Mutations in a minibinder against RNA 2',3'-cyclic phosphodiesterase

The target is an RNA 2',3'-cyclic phosphodiesterase from Oscillospiraceae.

Target sequence: MRLFLAIQLSPAVREALLTAQDALRRQGRGSFPPPENLHLTLAFLGEAEDPARARAALSEVSCRPFSLAVGGPPGHFGDLLWAGVRADPALEELAVSLQADLRSQGFCQEDRPWLPHITLVRRWRGEAPQVTVPHASMVVRQISLLRSDQIDGKRIYTELSHKSLR

Starting binder sequence: MNDLERVLKLLREMGTKEGIRFANEIEELVENRQNDKAMEYFKRALETYPFPPELKKELEELYKPVYYGAFAAKIDAEEEEEVQ

In silico complex, binder last:
């Protein structure tokens, strides 16, 4: 099973991102994640036979709820467009501590940069987009362990467990 | 214009064979999904080639956001990987 740790988004943040996606659809073509698949990845864990080690790492998370916001022009790299994320410093602290917990559980986590982002569209084909993500914010209250499946040509994310932040 | 496109434009606007070569190589590596190699190549060029000082400063300021974007794209591709 293909596993990752993520922050799932509030309805208000999802709606802001969907508004940006609709504006992008009018300016070009690409593969747009459906609103229910929009997320902020904390760590990709890869292929695993069972979720036990990932759940153990998730259980070690010690972090208070914190704020997260989107808004502004999308980020880009190649044909990938994303919404940037502004958050309390706790987000970076969480990401760093989570990487340490994952390594202690035997996951091979490469020492590479992490940029908080929410993918808006893949394989973008069009002019440089003139789009602004509407401002929206949320309080992050939990971290999810998700399984990624391809079912009938659709990407389906299934929550296997979560850790509530205190 | 995204930060990668800005880097490619700056390199091509140098008006030199070297600038065009740097831009074409970075672009080709990215198109082939070799983002790690593209960023290593870009970093090495910044370290070893005598860019004009103002251009070098601008390219150095763009390196970090482009580098982080390249790894955001790598993580996204790993999540999206499909069985064909």
């Amino acid at each position: 099973m293909r596993l990752f740790l993520a922050i799932q988004l509030s309805p208000a943040v999802r709606e802001a991102l969907l508004t940006a996606q609709d504006a992008l659809r009018r300016q070009g073509r690409g593969s747009f994640p459906p609103p229910e698949n929009l997320h902020l990845t904390l760590a990709f864990l890869g292929e695993a036979e069972d979720p036990a080690r990932a759940r153990a790492a998730l259980s070690e998370v010690s972090c208070r709820p914190f704020s997260l916001a989107v808004g502004g022009p999308p980020g880009h790299f190649g044909d990938l467009l994303w919404a940037g994320v502004r958050a309390d410093p706790a987000l970076e602290e969480l990401a760093v501590s989570l990487q340490a917990d994952l390594r202690s559980q035997g996951f091979c986590q490469e020492d590479r940069p992490w940029l908080p982002h929410i993918t808006l569209v893949r394989r973008w084909r069009g002019e440089a987009p003139q789009v602004t993500v509407p401002h929206a914010s949320m309080v992050v209250r939990q971290i999810s362990l998700l399984r990624s499946d391809q079912i009938d040509g659709k990407r389906i994310y299934t929550e296997l467990s979560h850790k509530s932040l205190r | 214009m995204n930060d990668l496109e800005r880097v490619l434009k700056l390199l091509r606007e140098m008006g030199t064979k070297e600038g065009i070569r740097f831009a074409n190589e970075i672009e080709e590596l990215v198109e082939n999904r070799q983002n790690d190699k593209a960023m290593e190549y870009f970093k090495r060029a910044l370290e070893t080639y005598p860019f004009p000082p103002e251009l070098k400063k601008e390219l150095e300021e763009l390196y970090k956001p482009v580098y982080y974007g390249a790894f955001a794209a790598k993580i996204d591709a790993e999540e999206e990987e499909e069985v064909q």

All structures and outcomes here are computed predictions, plausible but unverified by measurement.

1. Problem: In the starting binder, our first template, Glu80 on helix 4 forms salt bridges with target Arg122 and Arg155. What does E80N do? Solution: Predicted binding is essentially unchanged, so the template stays. Asn80 still rests against Arg122, but both salt bridges and a backbone hydrogen bond to Arg155 disappear, suggesting that they add little net benefit.

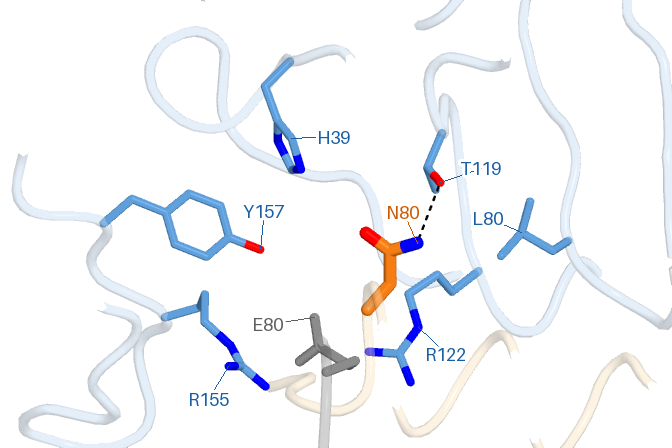
E80N near target Arg122 and Arg155, with the old side chain gray, the new one orange and target residues blue. Here and below, any dashes link polar atoms that lie close in one sampled model; the discussion ignores those that don't recur across predictions.

2. Problem: Binder Glu79, on helix 4, hydrogen-bonds to target His39 and Thr41. How does the charge reversal E79R fare? Solution: The predicted effect is negative, and the mutation is dropped. No reliable bound arrangement emerges. Arginine may be too long for this site, or its charge unwelcome among the target's nearby arginines.

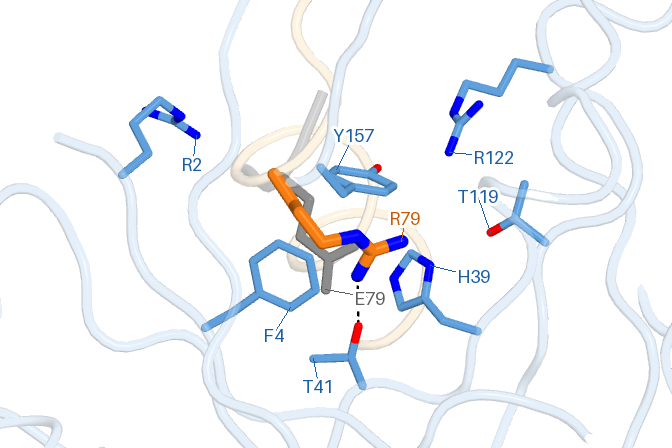
E79R with target Arg2, His39, Thr41 and Arg122.

3. Problem: Ala70, on binder helix 4, lies against target Phe77. What follows from the larger hydrophobic side chain of A70L? Solution: Predicted binding is reduced, and alanine stays. The candidate's placement is uncertain, but a reasonable inference is that the helix sits too close to the ring to accommodate leucine.

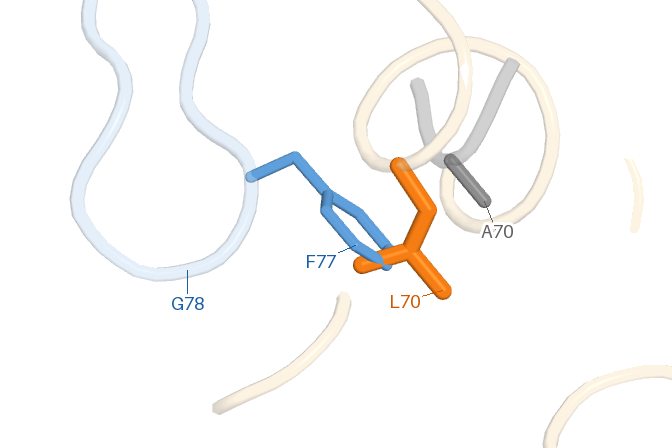
A70L laid onto the earlier design's pose, beside target Phe77 and Gly78.

4. Problem: A70E replaces the same binder methyl group, next to target Phe77, with an acidic side chain. What is the result? Solution: The predicted effect is strongly negative, and the template stands. The complex is poorly defined. Glutamate probably combines excess size with the cost of shielding a charge from water against an aromatic ring.

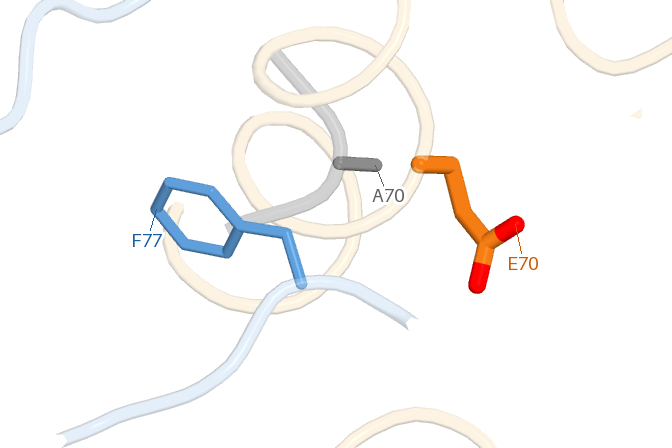
A70E beside target Phe77.

5. Problem: Binder Phe71, on helix 4, leans on target Arg112 and Pro113, while Glu82 in the binder's tail has no lasting partner. What do F71D and E82N do together? Solution: Predicted binding is greatly reduced, and neither is kept. The candidate finds no dependable position. Losing the aromatic contact is the likelier cause, although the mutations are not tested separately.

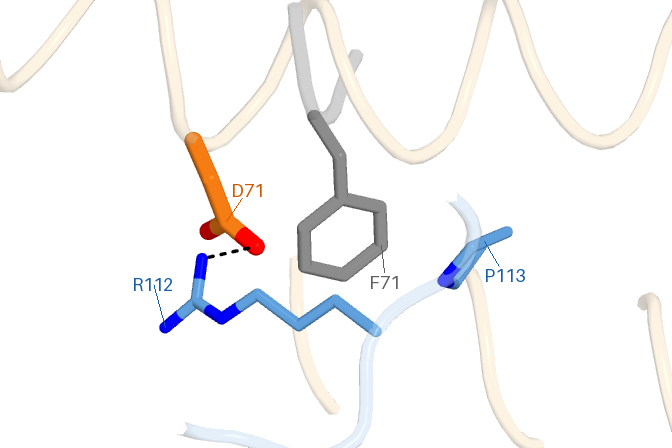
F71D with target Arg112 and Pro113.

6. Problem: Tyr67, on binder helix 4, touches target Pro113. How does Y67R compare? Solution: Predicted binding is about the same, and the template keeps tyrosine. Arg67 also touches Pro113, so the nonpolar stretch of its side chain can apparently stand in for the ring.

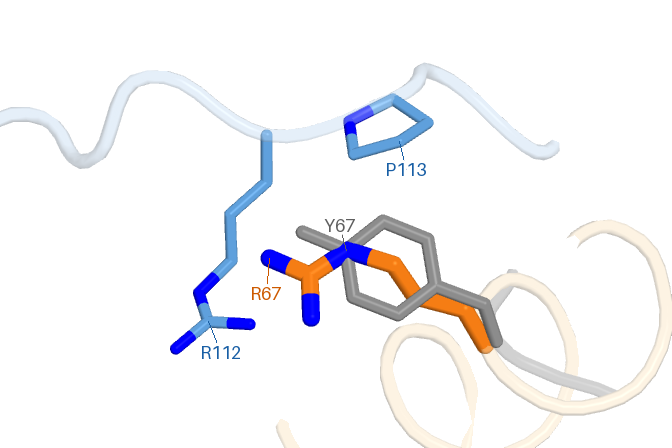
Y67R with target Arg112 and Pro113.

7. Problem: E79I removes the binder carboxylate that hydrogen-bonds to target His39 and Thr41. What is the effect? Solution: Predicted binding is improved, and this candidate becomes the template. Ile79 nestles among target strand residues Phe4, Thr41, Phe44 and Tyr157, with a backbone hydrogen bond to target Ser148. This largely aromatic site probably suits a compact hydrophobic group better than either glutamate or arginine. Nearby, binder Glu80 now lies against target Arg155, and binder Glu81 approaches target Glu47.

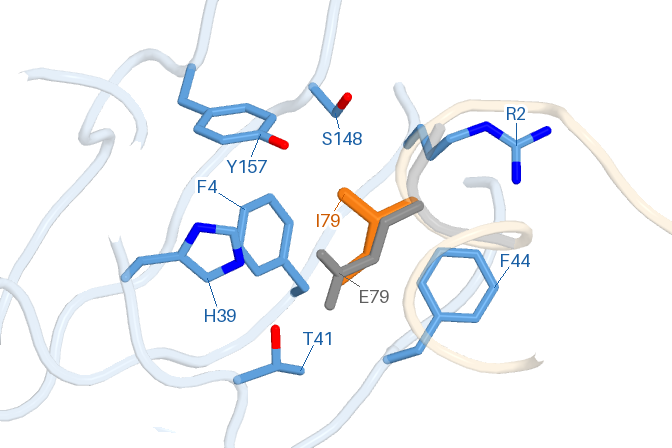
E79I among target Phe4, His39, Thr41, Phe44, Ser148 and Tyr157.

8. Problem: Asn2, in the binder's opening loop, contacts target His76. What does N2D change? Solution: The predicted effect is neutral, and the mutation is not adopted. Asp2 adds a hydrogen bond to His76, while binder Ala72 loses its backbone hydrogen bond to target His117. An added bond at a chain end may be worth little.

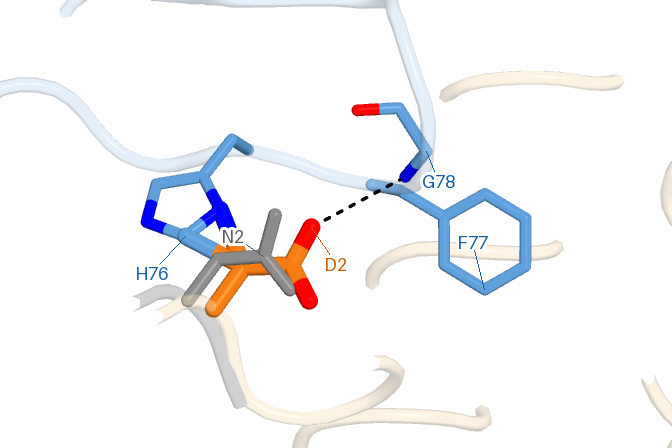
N2D with target His76, Phe77 and Gly78.

9. Problem: On binder helix 4, Ala73 meets target Phe77, and Ile79 sits among target Phe4, Thr41, Phe44 and Tyr157. What happens with A73M plus I79Y? Solution: Predicted binding is sharply reduced, so both are discarded. There is no trustworthy bound structure to inspect. Both mutations add bulk at existing contacts, and either or both could cause crowding.

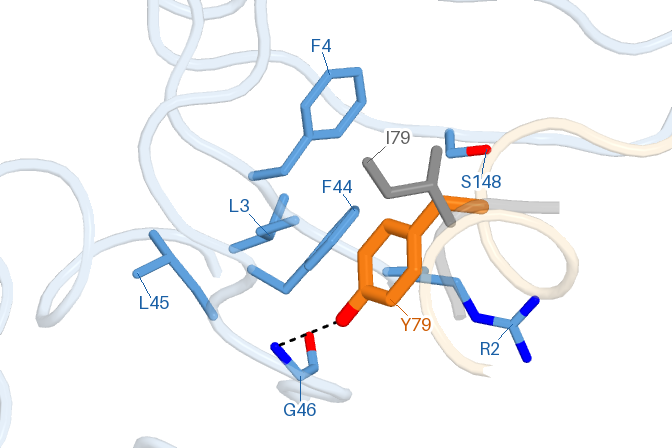
I79Y with target Arg2, Phe4, Phe44 and Ser148.

10. Problem: Glu81, in the binder's tail, forms salt bridges with target Arg2 and Arg155 but lies near the like charge of target Glu47. How does E81Q fare? Solution: Predicted binding is effectively unchanged, as is the template. Gln81 touches both arginines and hydrogen-bonds to Arg155. Lost attraction and relieved repulsion may roughly cancel.

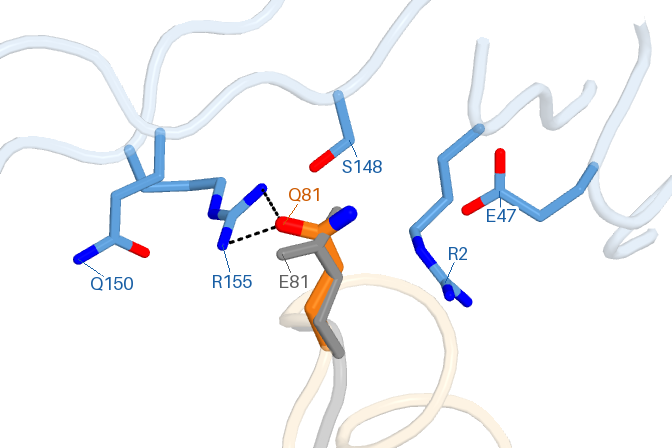
E81Q with target Arg2, Glu47 and Arg155.

11. Problem: Asp76, on binder helix 4, touches target Leu80, hydrogen-bonds to target Thr119 and forms a salt bridge with target Arg122. What does D76P do? Solution: The predicted effect is strongly negative, and aspartate stays. The binder can no longer be placed with any certainty. Proline cannot make those polar contacts and tends to break helices, so both factors may contribute.

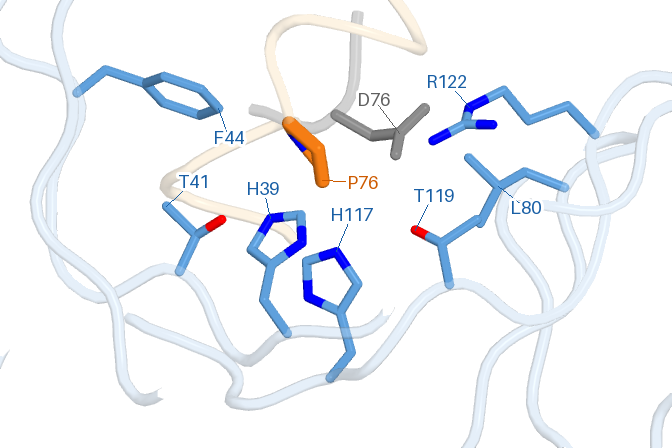
D76P with target Leu80, His117, Thr119 and Arg122.

12. Problem: Binder Ala70 still lies against target Phe77. How does A70L behave now that the template carries Ile79? Solution: Predicted binding is greatly reduced, and the candidate is set aside. Its bound position is again unresolved. The results for both leucine and glutamate fit the idea that space here is tight.

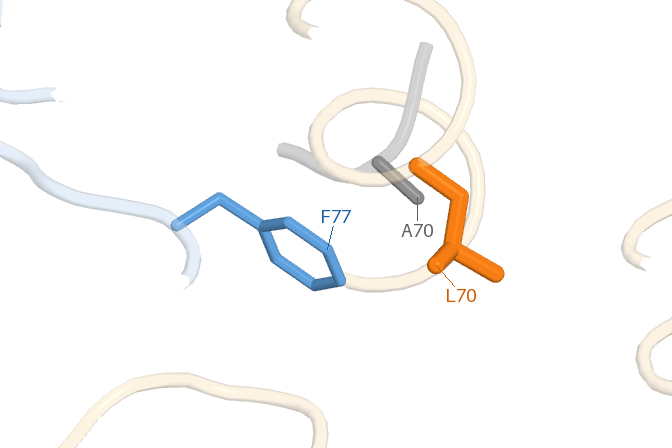
A70L beside target Phe77.

13. Problem: E81G deletes the binder side chain that pairs with target Arg2 and Arg155 near target Glu47. What follows? Solution: The predicted effect is positive, and Gly81 joins the template. It only grazes the two arginines. Relief of repulsion is unlikely to be the whole reason, since glutamine also removes the charge. Glycine's small size or flexibility may let the end of helix 4 settle more comfortably.

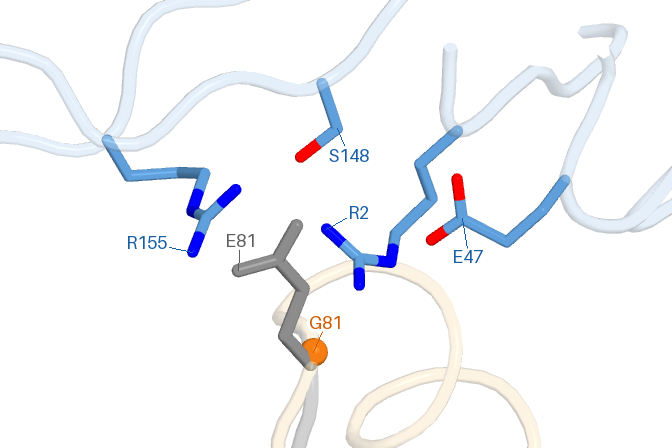
E81G with target Arg2, Glu47, Ser148 and Arg155.

14. Problem: Leu4, on binder helix 1, contacts target Phe77. What is the effect of L4V? Solution: Predicted binding is reduced, so leucine remains. Val4 still reaches Phe77, but this shorter, beta-branched residue may cover the ring less well and is less suited to a helix. Elsewhere, binder Glu78 loses its salt bridge with target Arg112.

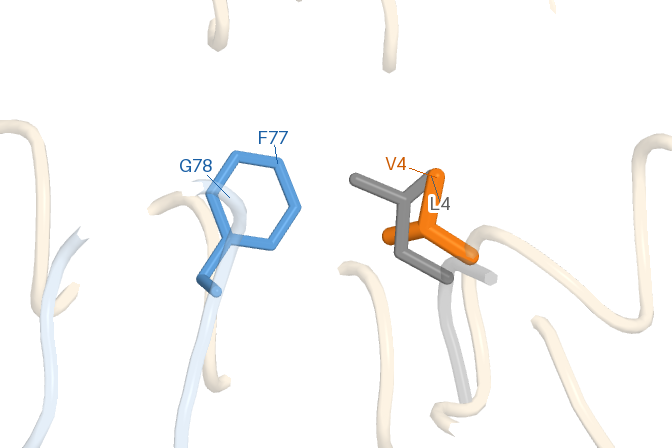
L4V with target Phe77 and Gly78.

15. Problem: Asn35, on binder helix 3, also borders target Phe77. How does N35S compare? Solution: Predicted binding stays about level, and the template is retained. Ser35 keeps the contact, and binder Val66 now meets the ring too. One small polar residue seems to serve as well as the other.

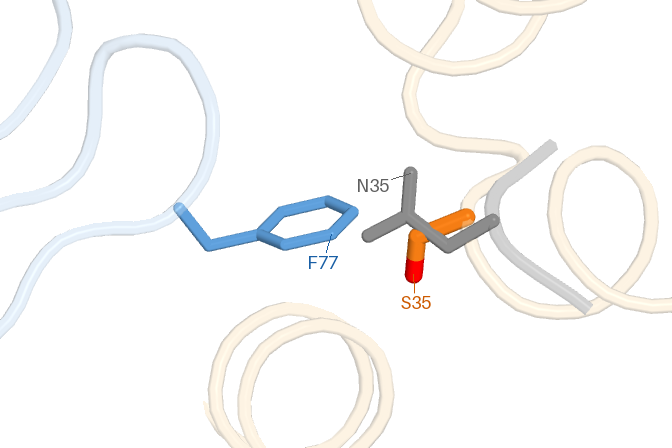
N35S beside target Phe77.

16. Problem: Binder Asn2 still touches target His76. What does N2D do in the template carrying Gly81? Solution: Once more predicted binding is essentially unchanged, and asparagine stays. Asp2 again hydrogen-bonds to His76, this time with no loss elsewhere. The bond may merely replace ones that both groups would make with water.

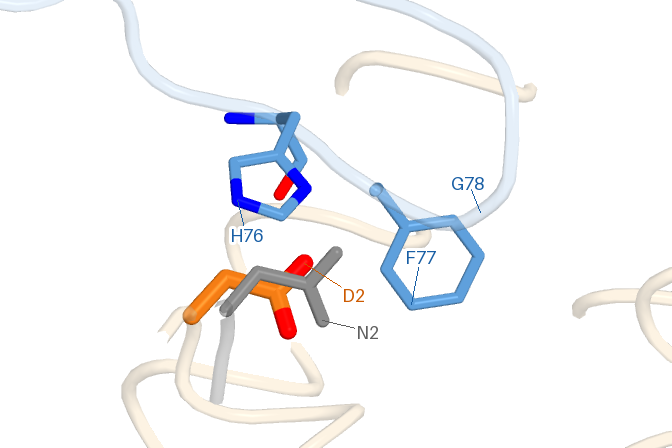
N2D beside target His76, Phe77 and Gly78.

17. Problem: Binder Asn35 borders target Phe77, and binder Tyr67 rests on target Pro113. What do N35Y and Y67Q do together? Solution: Predicted binding is greatly improved, and both enter the template. Tyr35 and Gln67 keep the same partners. Binder Asn2 gains a hydrogen bond to the backbone of target His76, and binder Glu5 also bonds to that histidine. Target Arg112 switches its salt bridge from binder Glu78 to binder Asp36. Aromatic packing between Tyr35 and Phe77 is a plausible reason, but neither mutation is tested alone, so the credit belongs to the pair.

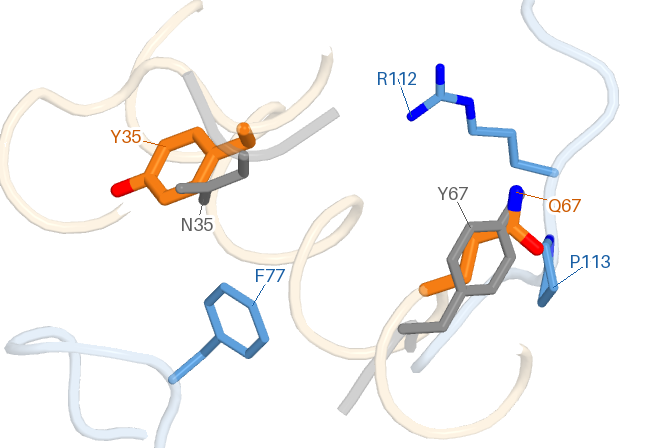
Y67Q and N35Y with target Phe77, Arg112 and Pro113.

18. Problem: Tyr68, on binder helix 4, lies across target Pro113 and Leu115. What comes of Y68L? Solution: The predicted effect is neutral, and tyrosine is kept. Leu68 holds both contacts and adds target Trp114. Binder Ala72 now reaches Leu115, while binder Gln67 leaves Pro113. This target loop appears to accept either an aromatic or an aliphatic partner.

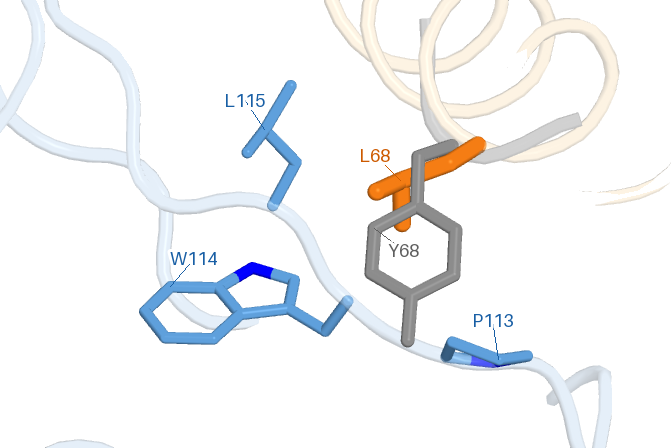
Y68L with target Pro113, Trp114 and Leu115.

The best design overall is candidate 17, which carries N35Y, Y67Q, E79I and E81G. Its predicted binding is greatly improved over the start, and its modelled interface is well defined.

Final binder sequence: MNDLERVLKLLREMGTKEGIRFANEIEELVENRQYDKAMEYFKRALETYPFPPELKKELEELYKPVQYGAFAAKIDAEIEGEVQ

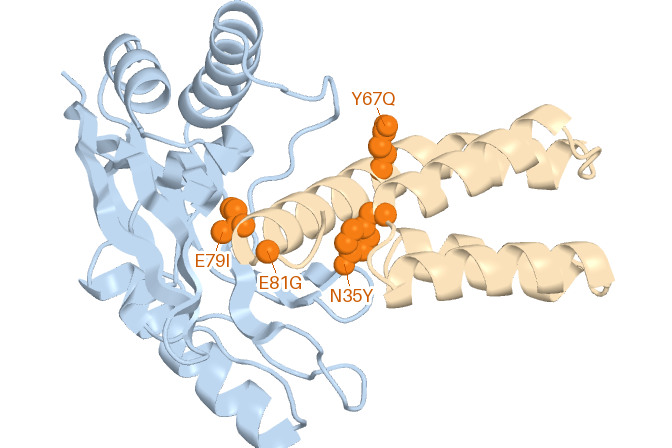
The whole final complex, with the target pale blue, the binder pale orange and side chains that differ from the start as orange spheres.

The predictions favor a binder that fits closely against two hydrophobic sites. At the first, target Phe77 is surrounded by binder Leu4, Val30, Tyr35, Val66, Ala70 and Ala73. Position 70 does best small, position 4 prefers leucine to valine, and Tyr35 is favored in combination with Gln67. At the second, target Phe4, Thr41, Phe44 and Tyr157 favor a compact hydrophobic residue such as isoleucine at binder position 79. Just beyond it, glycine is preferred at 81.

The predictions also favor keeping binder Asp76 against target Thr119 and Arg122, and probably binder Phe71 against target Arg112, though each rests on one drastic candidate. Binder positions 2, 67, 68 and 80 tolerate the alternatives tried. The changes to avoid are bulk or charge at 70, arginine at 79, proline at 76, and the pairs F71D with E82N and A73M with I79Y. Overall, predicted binding appears to depend more on side chains that fit than on extra salt bridges or hydrogen bonds.